Scientist: A tryptophan on a loop stands out at this site on the CUB domain of human Seizure 6-like protein.

The target is: CGGELSAVAGVVLSPNWPEPYVEGEDCIWKIHVGEEKRIFLDIQFLNLSNSDILTIYDGDEVMPHILGQYLGNSGPQKLYSSTPDLTIQFHSDPAGLIFGKGQGFIMNYIEV

The starting minibinder, 64 residues long, is: SSEEQDEREARQLEREIRKARRMIRKYKRMGGSPRARMKVRMFQIALRSLLRIRRANRAARAAQ

In silico complex, binder last:
Amino acid sequence: CGGELSAVAGVVLSPNWPEPYVEGEDCIWKIHVGEEKRIFLDIQFLNLSNSDILTIYDGDEVMPHILGQYLGNSGPQKLYSSTPDLTIQFHSDPAGLIFGKGQGFIMNYIEV
Amino acid sequence: SSEEQDEREARQLEREIRKARRMIRKYKRMGGSPRARMKVRMFQIALRSLLRIRRANRAARAAQ
């Protein structure tokens, strides 16, 4: 799971899509757009177990700037990067079977 | 190359569109249970998003 994306628009889906994600995932997606452009990220569906976490970083690294961090069933979100790069990290708790399963997430981005 | 990356992303997008359509058909055949109806709505959201992204990418390539 994870990967690099460089089209002017794209989709990021939870691992195992269209089936629910499994416990113990650690996925990183990196989005790169034009140097003078920014990224609009539209999280259209977000249903996670309470022990699982989705983190959105502004830039090409896991740190230093967090745009949003979501646990559980947080619902839709809209975010704008301040750089031409965005990093998305999804972590599902290895003990997640005892907390139930989330359905996953659907997000898209567009270069702006 | 950037063209090769774009082609890979386009092929992946087409695969995800096919998956979304398959899931909509699957859950519509399962009848009208609340869970099945919710699944249909979820995959319809996914499909609309994927088709919008495909249109945006095609327009960007046509403008090159």
């Amino acid at each position: 799971c994870g990967g690099e994306l460089s089209a002017v628009a794209g989709v990021v889906l939870s691992p195992n899509w269209p089936e629910p994600y499994v416990e113990g995932e650690d996925c990183i997606w990196k989005i790169h757009v034009g140097e003078e452009k920014r990224i609009f990220l539209d999280i259209q569906f977000l249903n996670l177990s309470n022990s699982d976490i989705l983190t959105i970083y502004d830039g090409d690294e896991v740190m230093p700037h967090i745009l949003g961090q979501y646990l559980g069933n947080s619902g839709p979100q809209k975010l704008y990067s301040s750089t031409p790069d965005l990093t998305i990290q999804f972590h599902s708790d290895p003990a997640g079977l005892i907390f139930g399963k989330g359905q996953g997430f659907i997000m898209n981005y567009i270069e702006v | 190359s950037s063209e090769e990356q774009d082609e890979r992303e386009a092929r992946q997008l087409e695969r995800e569109i096919r998956k979304a359509r398959r899931m909509i058909r699957k859950y519509k055949r399962m009848g009208g249970s609340p869970r099945a109806r919710m699944k249909v709505r979820m995959f319809q959201i996914a499909l609309r998003s994927l088709l919008r992204i495909r249109r945006a990418n095609r327009a960007a390539r046509a403008a090159q």

Colleague: It meets the target with two helices. All the structures are modelled, and the binding outcomes are predicted from them, not measured.

Scientist: What does E16R do in the binder's first helix?

Colleague: It is predicted to diminish binding. Glutamate rests against target L13, while arginine also reaches target V11 and W17. Those added contacts don't explain the decline. E16 stays.

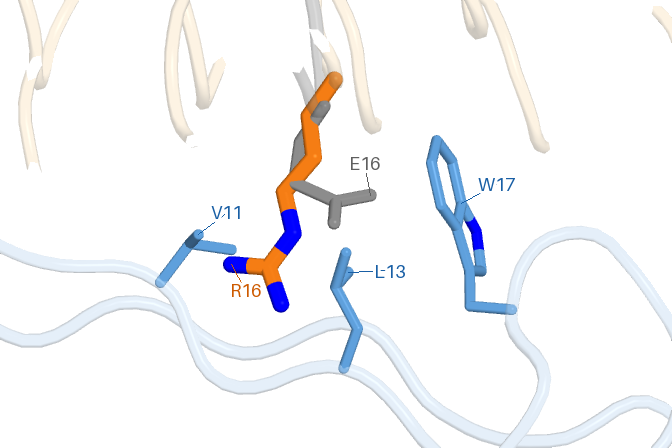
E16R beside target V11, L13 and W17, with the old side chain gray, the new one orange and target residues blue. In every panel, a dashed line is a polar contact in that particular model; some don't hold up in repeat predictions, and the text doesn't count them.

Scientist: And I53V, in the second helix?

Colleague: That design is more likely to bind, by the model, and becomes the best design so far. Both side chains touch target A9 and G10, but valine trades target N108 for V11. Being one carbon smaller, it may sit more comfortably against this strand.

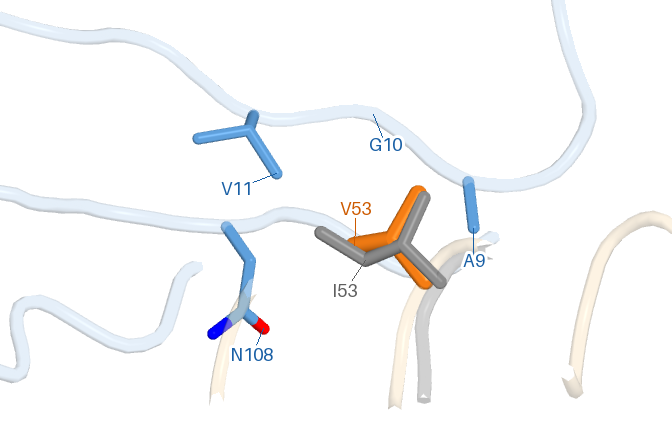
I53V with target A9, G10, V11 and N108.

Scientist: What about D6H, early in the first helix?

Colleague: It is predicted to boost binding, and is carried forward. Aspartate has no lasting contact. Histidine lies against target S6 and A7 and hydrogen bonds to the serine's backbone and side chain. A polar ring plausibly suits this loop by offering both packing and bonding.

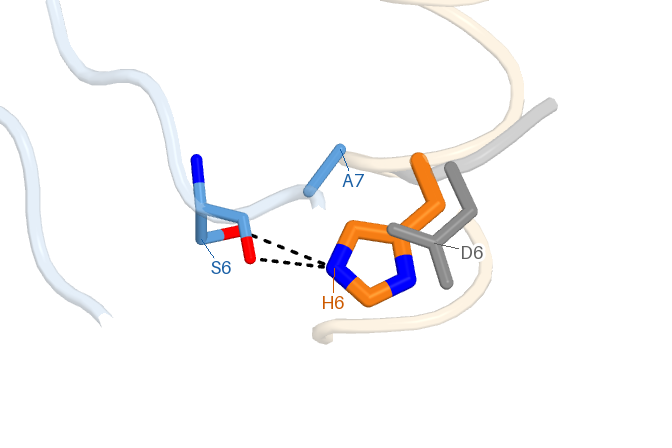
D6H with target S6 and A7.

Scientist: How does I45R fare in the second helix?

Colleague: Predicted binding is about unchanged, so I45 remains. Isoleucine grazes target Q44, whereas arginine hydrogen bonds to its backbone. Packing lost elsewhere, on target W17 and I106, may cancel that gain.

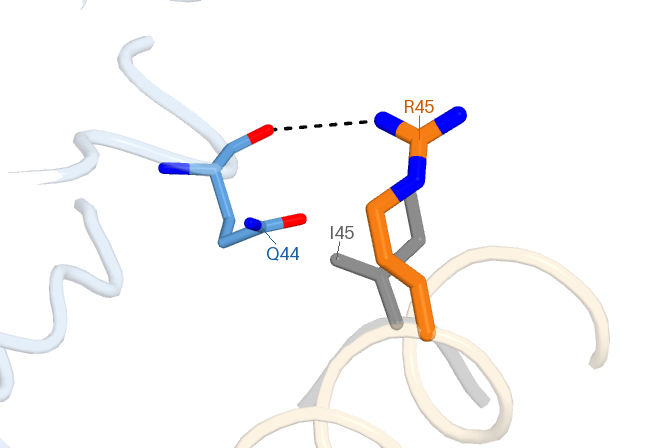
I45R with target Q44.

Scientist: What happens with E16V?

Colleague: The model makes binding less likely, and E16 is retained. Valine touches target L13 and W17 just as glutamate now does, but binder H6 loses its hydrogen bonds to target S6. Taken with arginine, this suggests glutamate contributes something beyond packing.

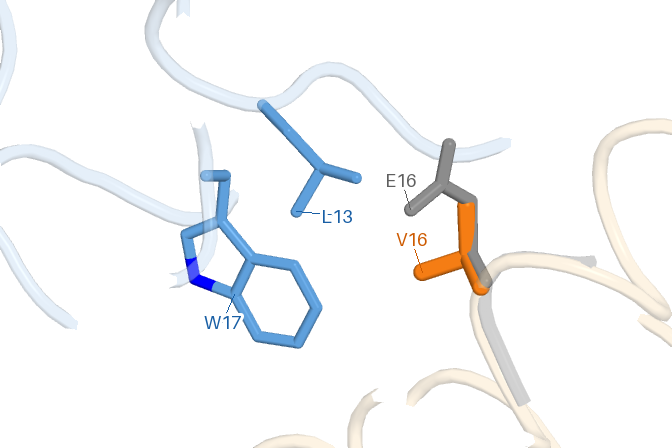
E16V with target L13 and W17.

Scientist: And A46W, midway along the second helix?

Colleague: It leaves predicted binding much the same. Alanine contacts target I106, while the bulky tryptophan lies on target L13 and W17 instead. Binder Q5 and H6 lose hydrogen bonds, perhaps offsetting the new packing. A46 stays.

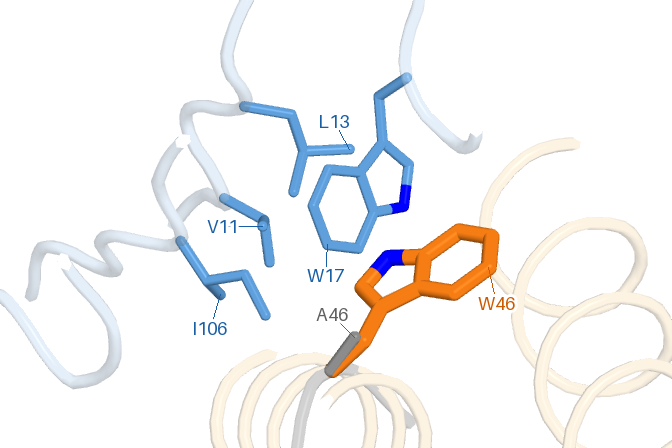
A46W with target V11, L13, W17 and I106.

Scientist: Further along that helix, what does R52T do?

Colleague: That design is about as likely to bind, by the model, so R52 is kept. Arginine only brushes target Q44 and N108, and threonine finds no regular partner, so this position probably contributes little.

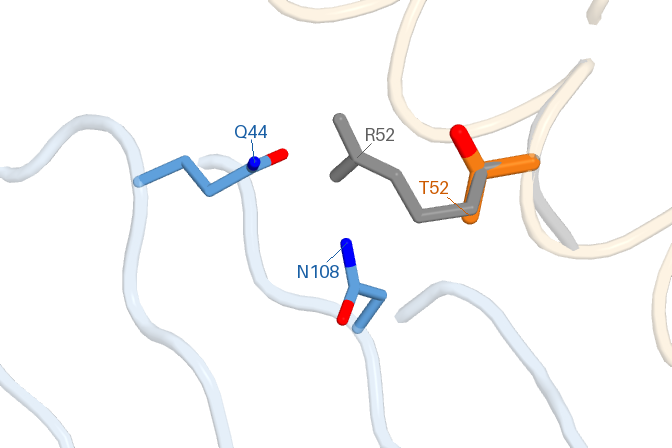
R52T with target Q44 and N108.

Scientist: What about H6E?

Colleague: It is predicted to diminish binding, so H6 remains. Glutamate gives up histidine's hydrogen bonds to target S6 and its packing on S6 and A7. Neither acidic residue engages this loop from here, which suggests the ring matters.

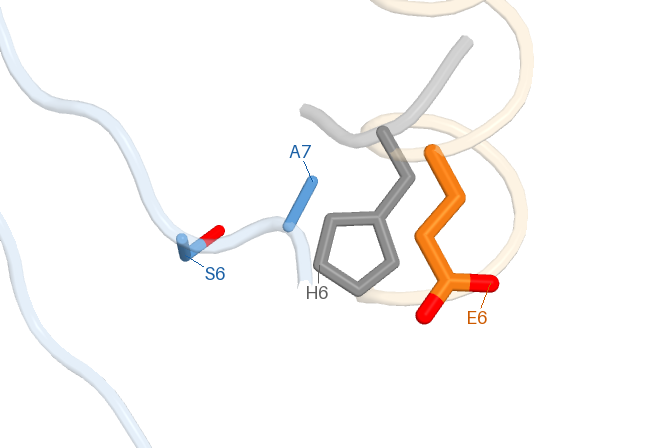
H6E with target S6 and A7.

Scientist: How does S49A do in the second helix?

Colleague: A slight boost to binding is predicted, making this the best design so far. Serine hydrogen bonds to target Q44 and N108, while alanine only skims those two and target V11 and I106. Alanine favors helices and has no hydroxyl to pull away from water, which may repay the lost bonds.

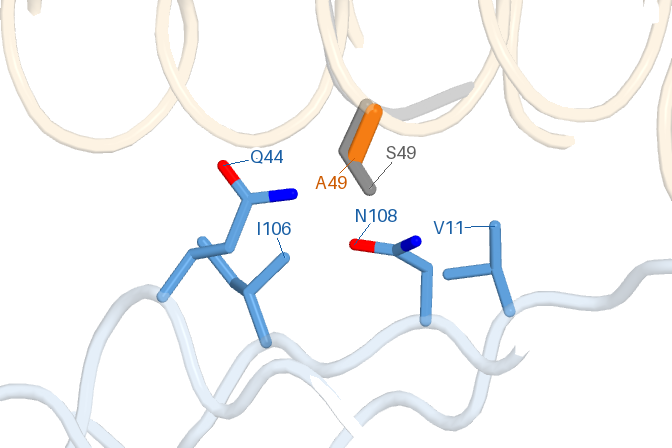
S49A with target V11, Q44, I106 and N108.

Scientist: And N57L, toward that helix's end?

Colleague: That design is far less likely to bind, by the model. Asparagine sits against target A9 and hydrogen bonds to its backbone. Leucine's side chain cannot make that bond and scarcely reaches target V8 and A9. Bonds from binder Q5 and H6 also disappear, so N57, which stays, may help position the whole binder.

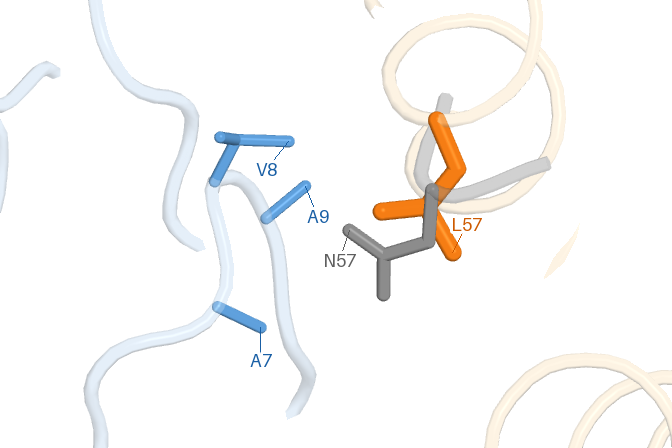
N57L with target A7, V8 and A9.

Scientist: What comes of M42L, earlier in the same helix?

Colleague: It is predicted to diminish binding greatly, and M42 is kept. Leucine preserves methionine's contact with target F45 and adds target Q103, but the first helix loses contacts with target E4, L5 and S6. Perhaps a branched side chain shifts the binder where flexible methionine adapts.

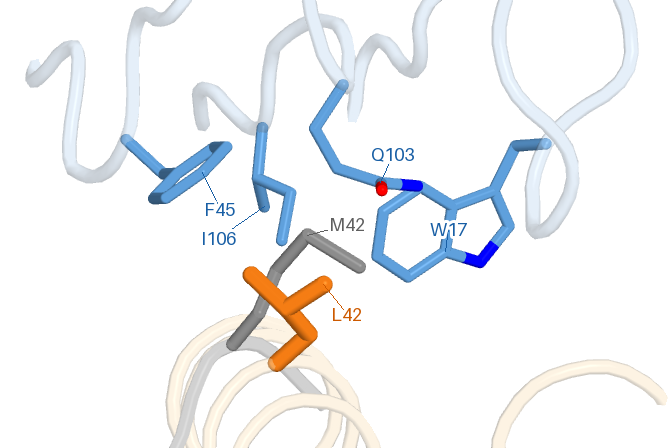
M42L with target W17, F45, Q103 and I106.

Scientist: What about A56L?

Colleague: Binding becomes more likely, by the model, and the edit is carried forward. Alanine, late in the second helix, hardly meets target V8 and A9. Leucine settles against target A9 and I110, probably covering a hydrophobic patch that alanine is too short to fill.

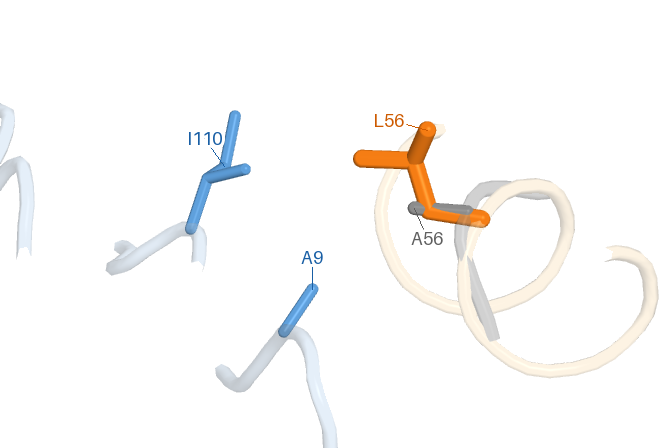
A56L with target A9 and I110.

Scientist: And A20F, in the first helix?

Colleague: The prediction is sharply diminished binding, so A20 stays. Alanine lies against target W17. Phenylalanine touches target L13 as well, while binder E16 loses its contact with that leucine. The large ring may crowd an already close fit.

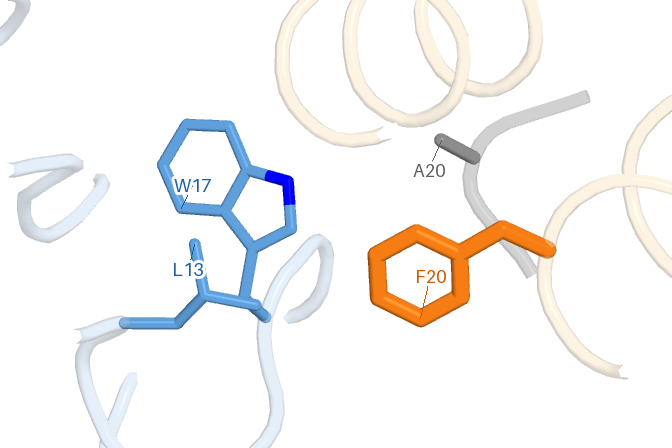
A20F with target L13 and W17.

Scientist: How does E9I fare in that helix?

Colleague: By the model, it is less likely to bind than the best design so far. Glutamate rests on target L5 and hydrogen bonds to the backbone of target S6 and A7. Isoleucine merely touches A7, and its inability to form those bonds is a likely cause. E9 remains.

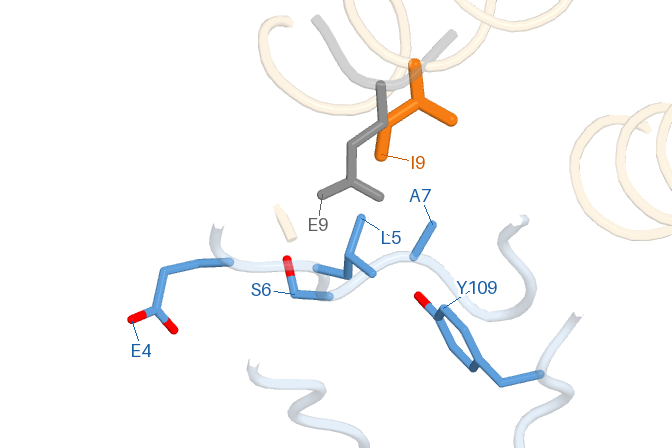
E9I with target E4, L5, S6, A7 and Y109.

Scientist: What does Q5E do, a turn earlier?

Colleague: It is predicted to diminish binding slightly, so Q5 is kept. Glutamine hydrogen bonds to the backbone of target E4, whereas glutamate only grazes target E4, L5 and S6. Losing the amide donor may matter, as may putting two negative charges close together.

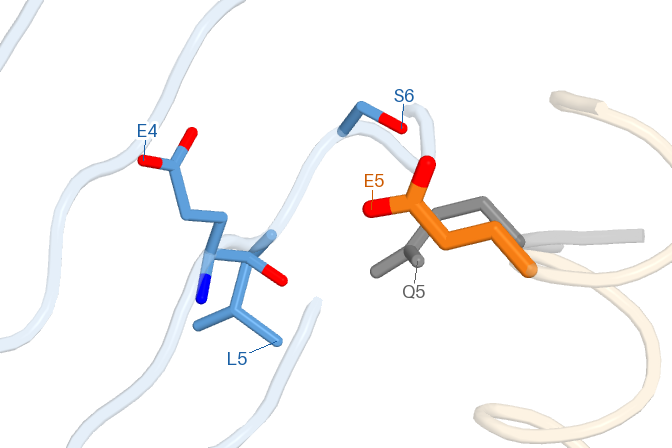
Q5E with target E4, L5 and S6.

Scientist: Which design is best overall?

Colleague: The one combining D6H, S49A, I53V and A56L. By the model, it is far more likely to bind than the start, and its interface is predicted with confidence.

Its sequence is: SSEEQHEREARQLEREIRKARRMIRKYKRMGGSPRARMKVRMFQIALRALLRVRRLNRAARAAQ

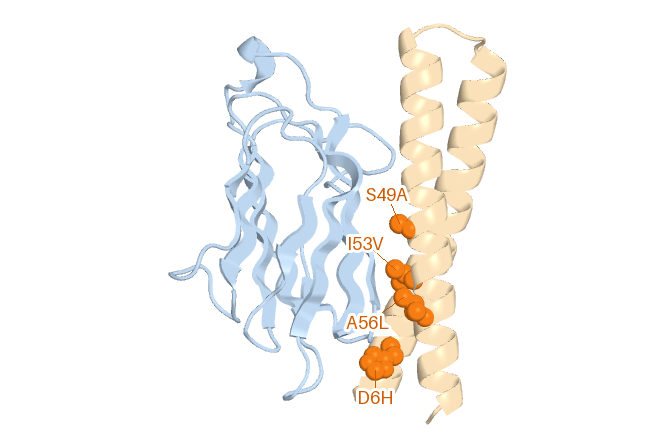
The final complex, with the target pale blue, the binder pale orange and the side chains from D6H, S49A, I53V and A56L as orange spheres.

Scientist: So what does this target want from a binder?

Colleague: The predictions favor polar side chains that bond to the target's backbone: binder Q5, H6 and E9 along target E4 to A7, and binder N57 at target A9. They also favor packing matched to the available space. On the binder, that means small A20 against target W17, flexible M42 against target F45, compact V53 over target A9 to V11, and longer L56 reaching target I110. Glutamate is preferred at binder position 16, and alanine narrowly at 49.

They argue against hydrophobic replacements for binder E9 or N57, acidic residues at binder positions 6 and, more mildly, 5, arginine or valine at 16, a bulky ring at 20, and leucine at 42. Extra contacts at one position are not enough to boost predicted binding, so judge each edit by what happens along both helices.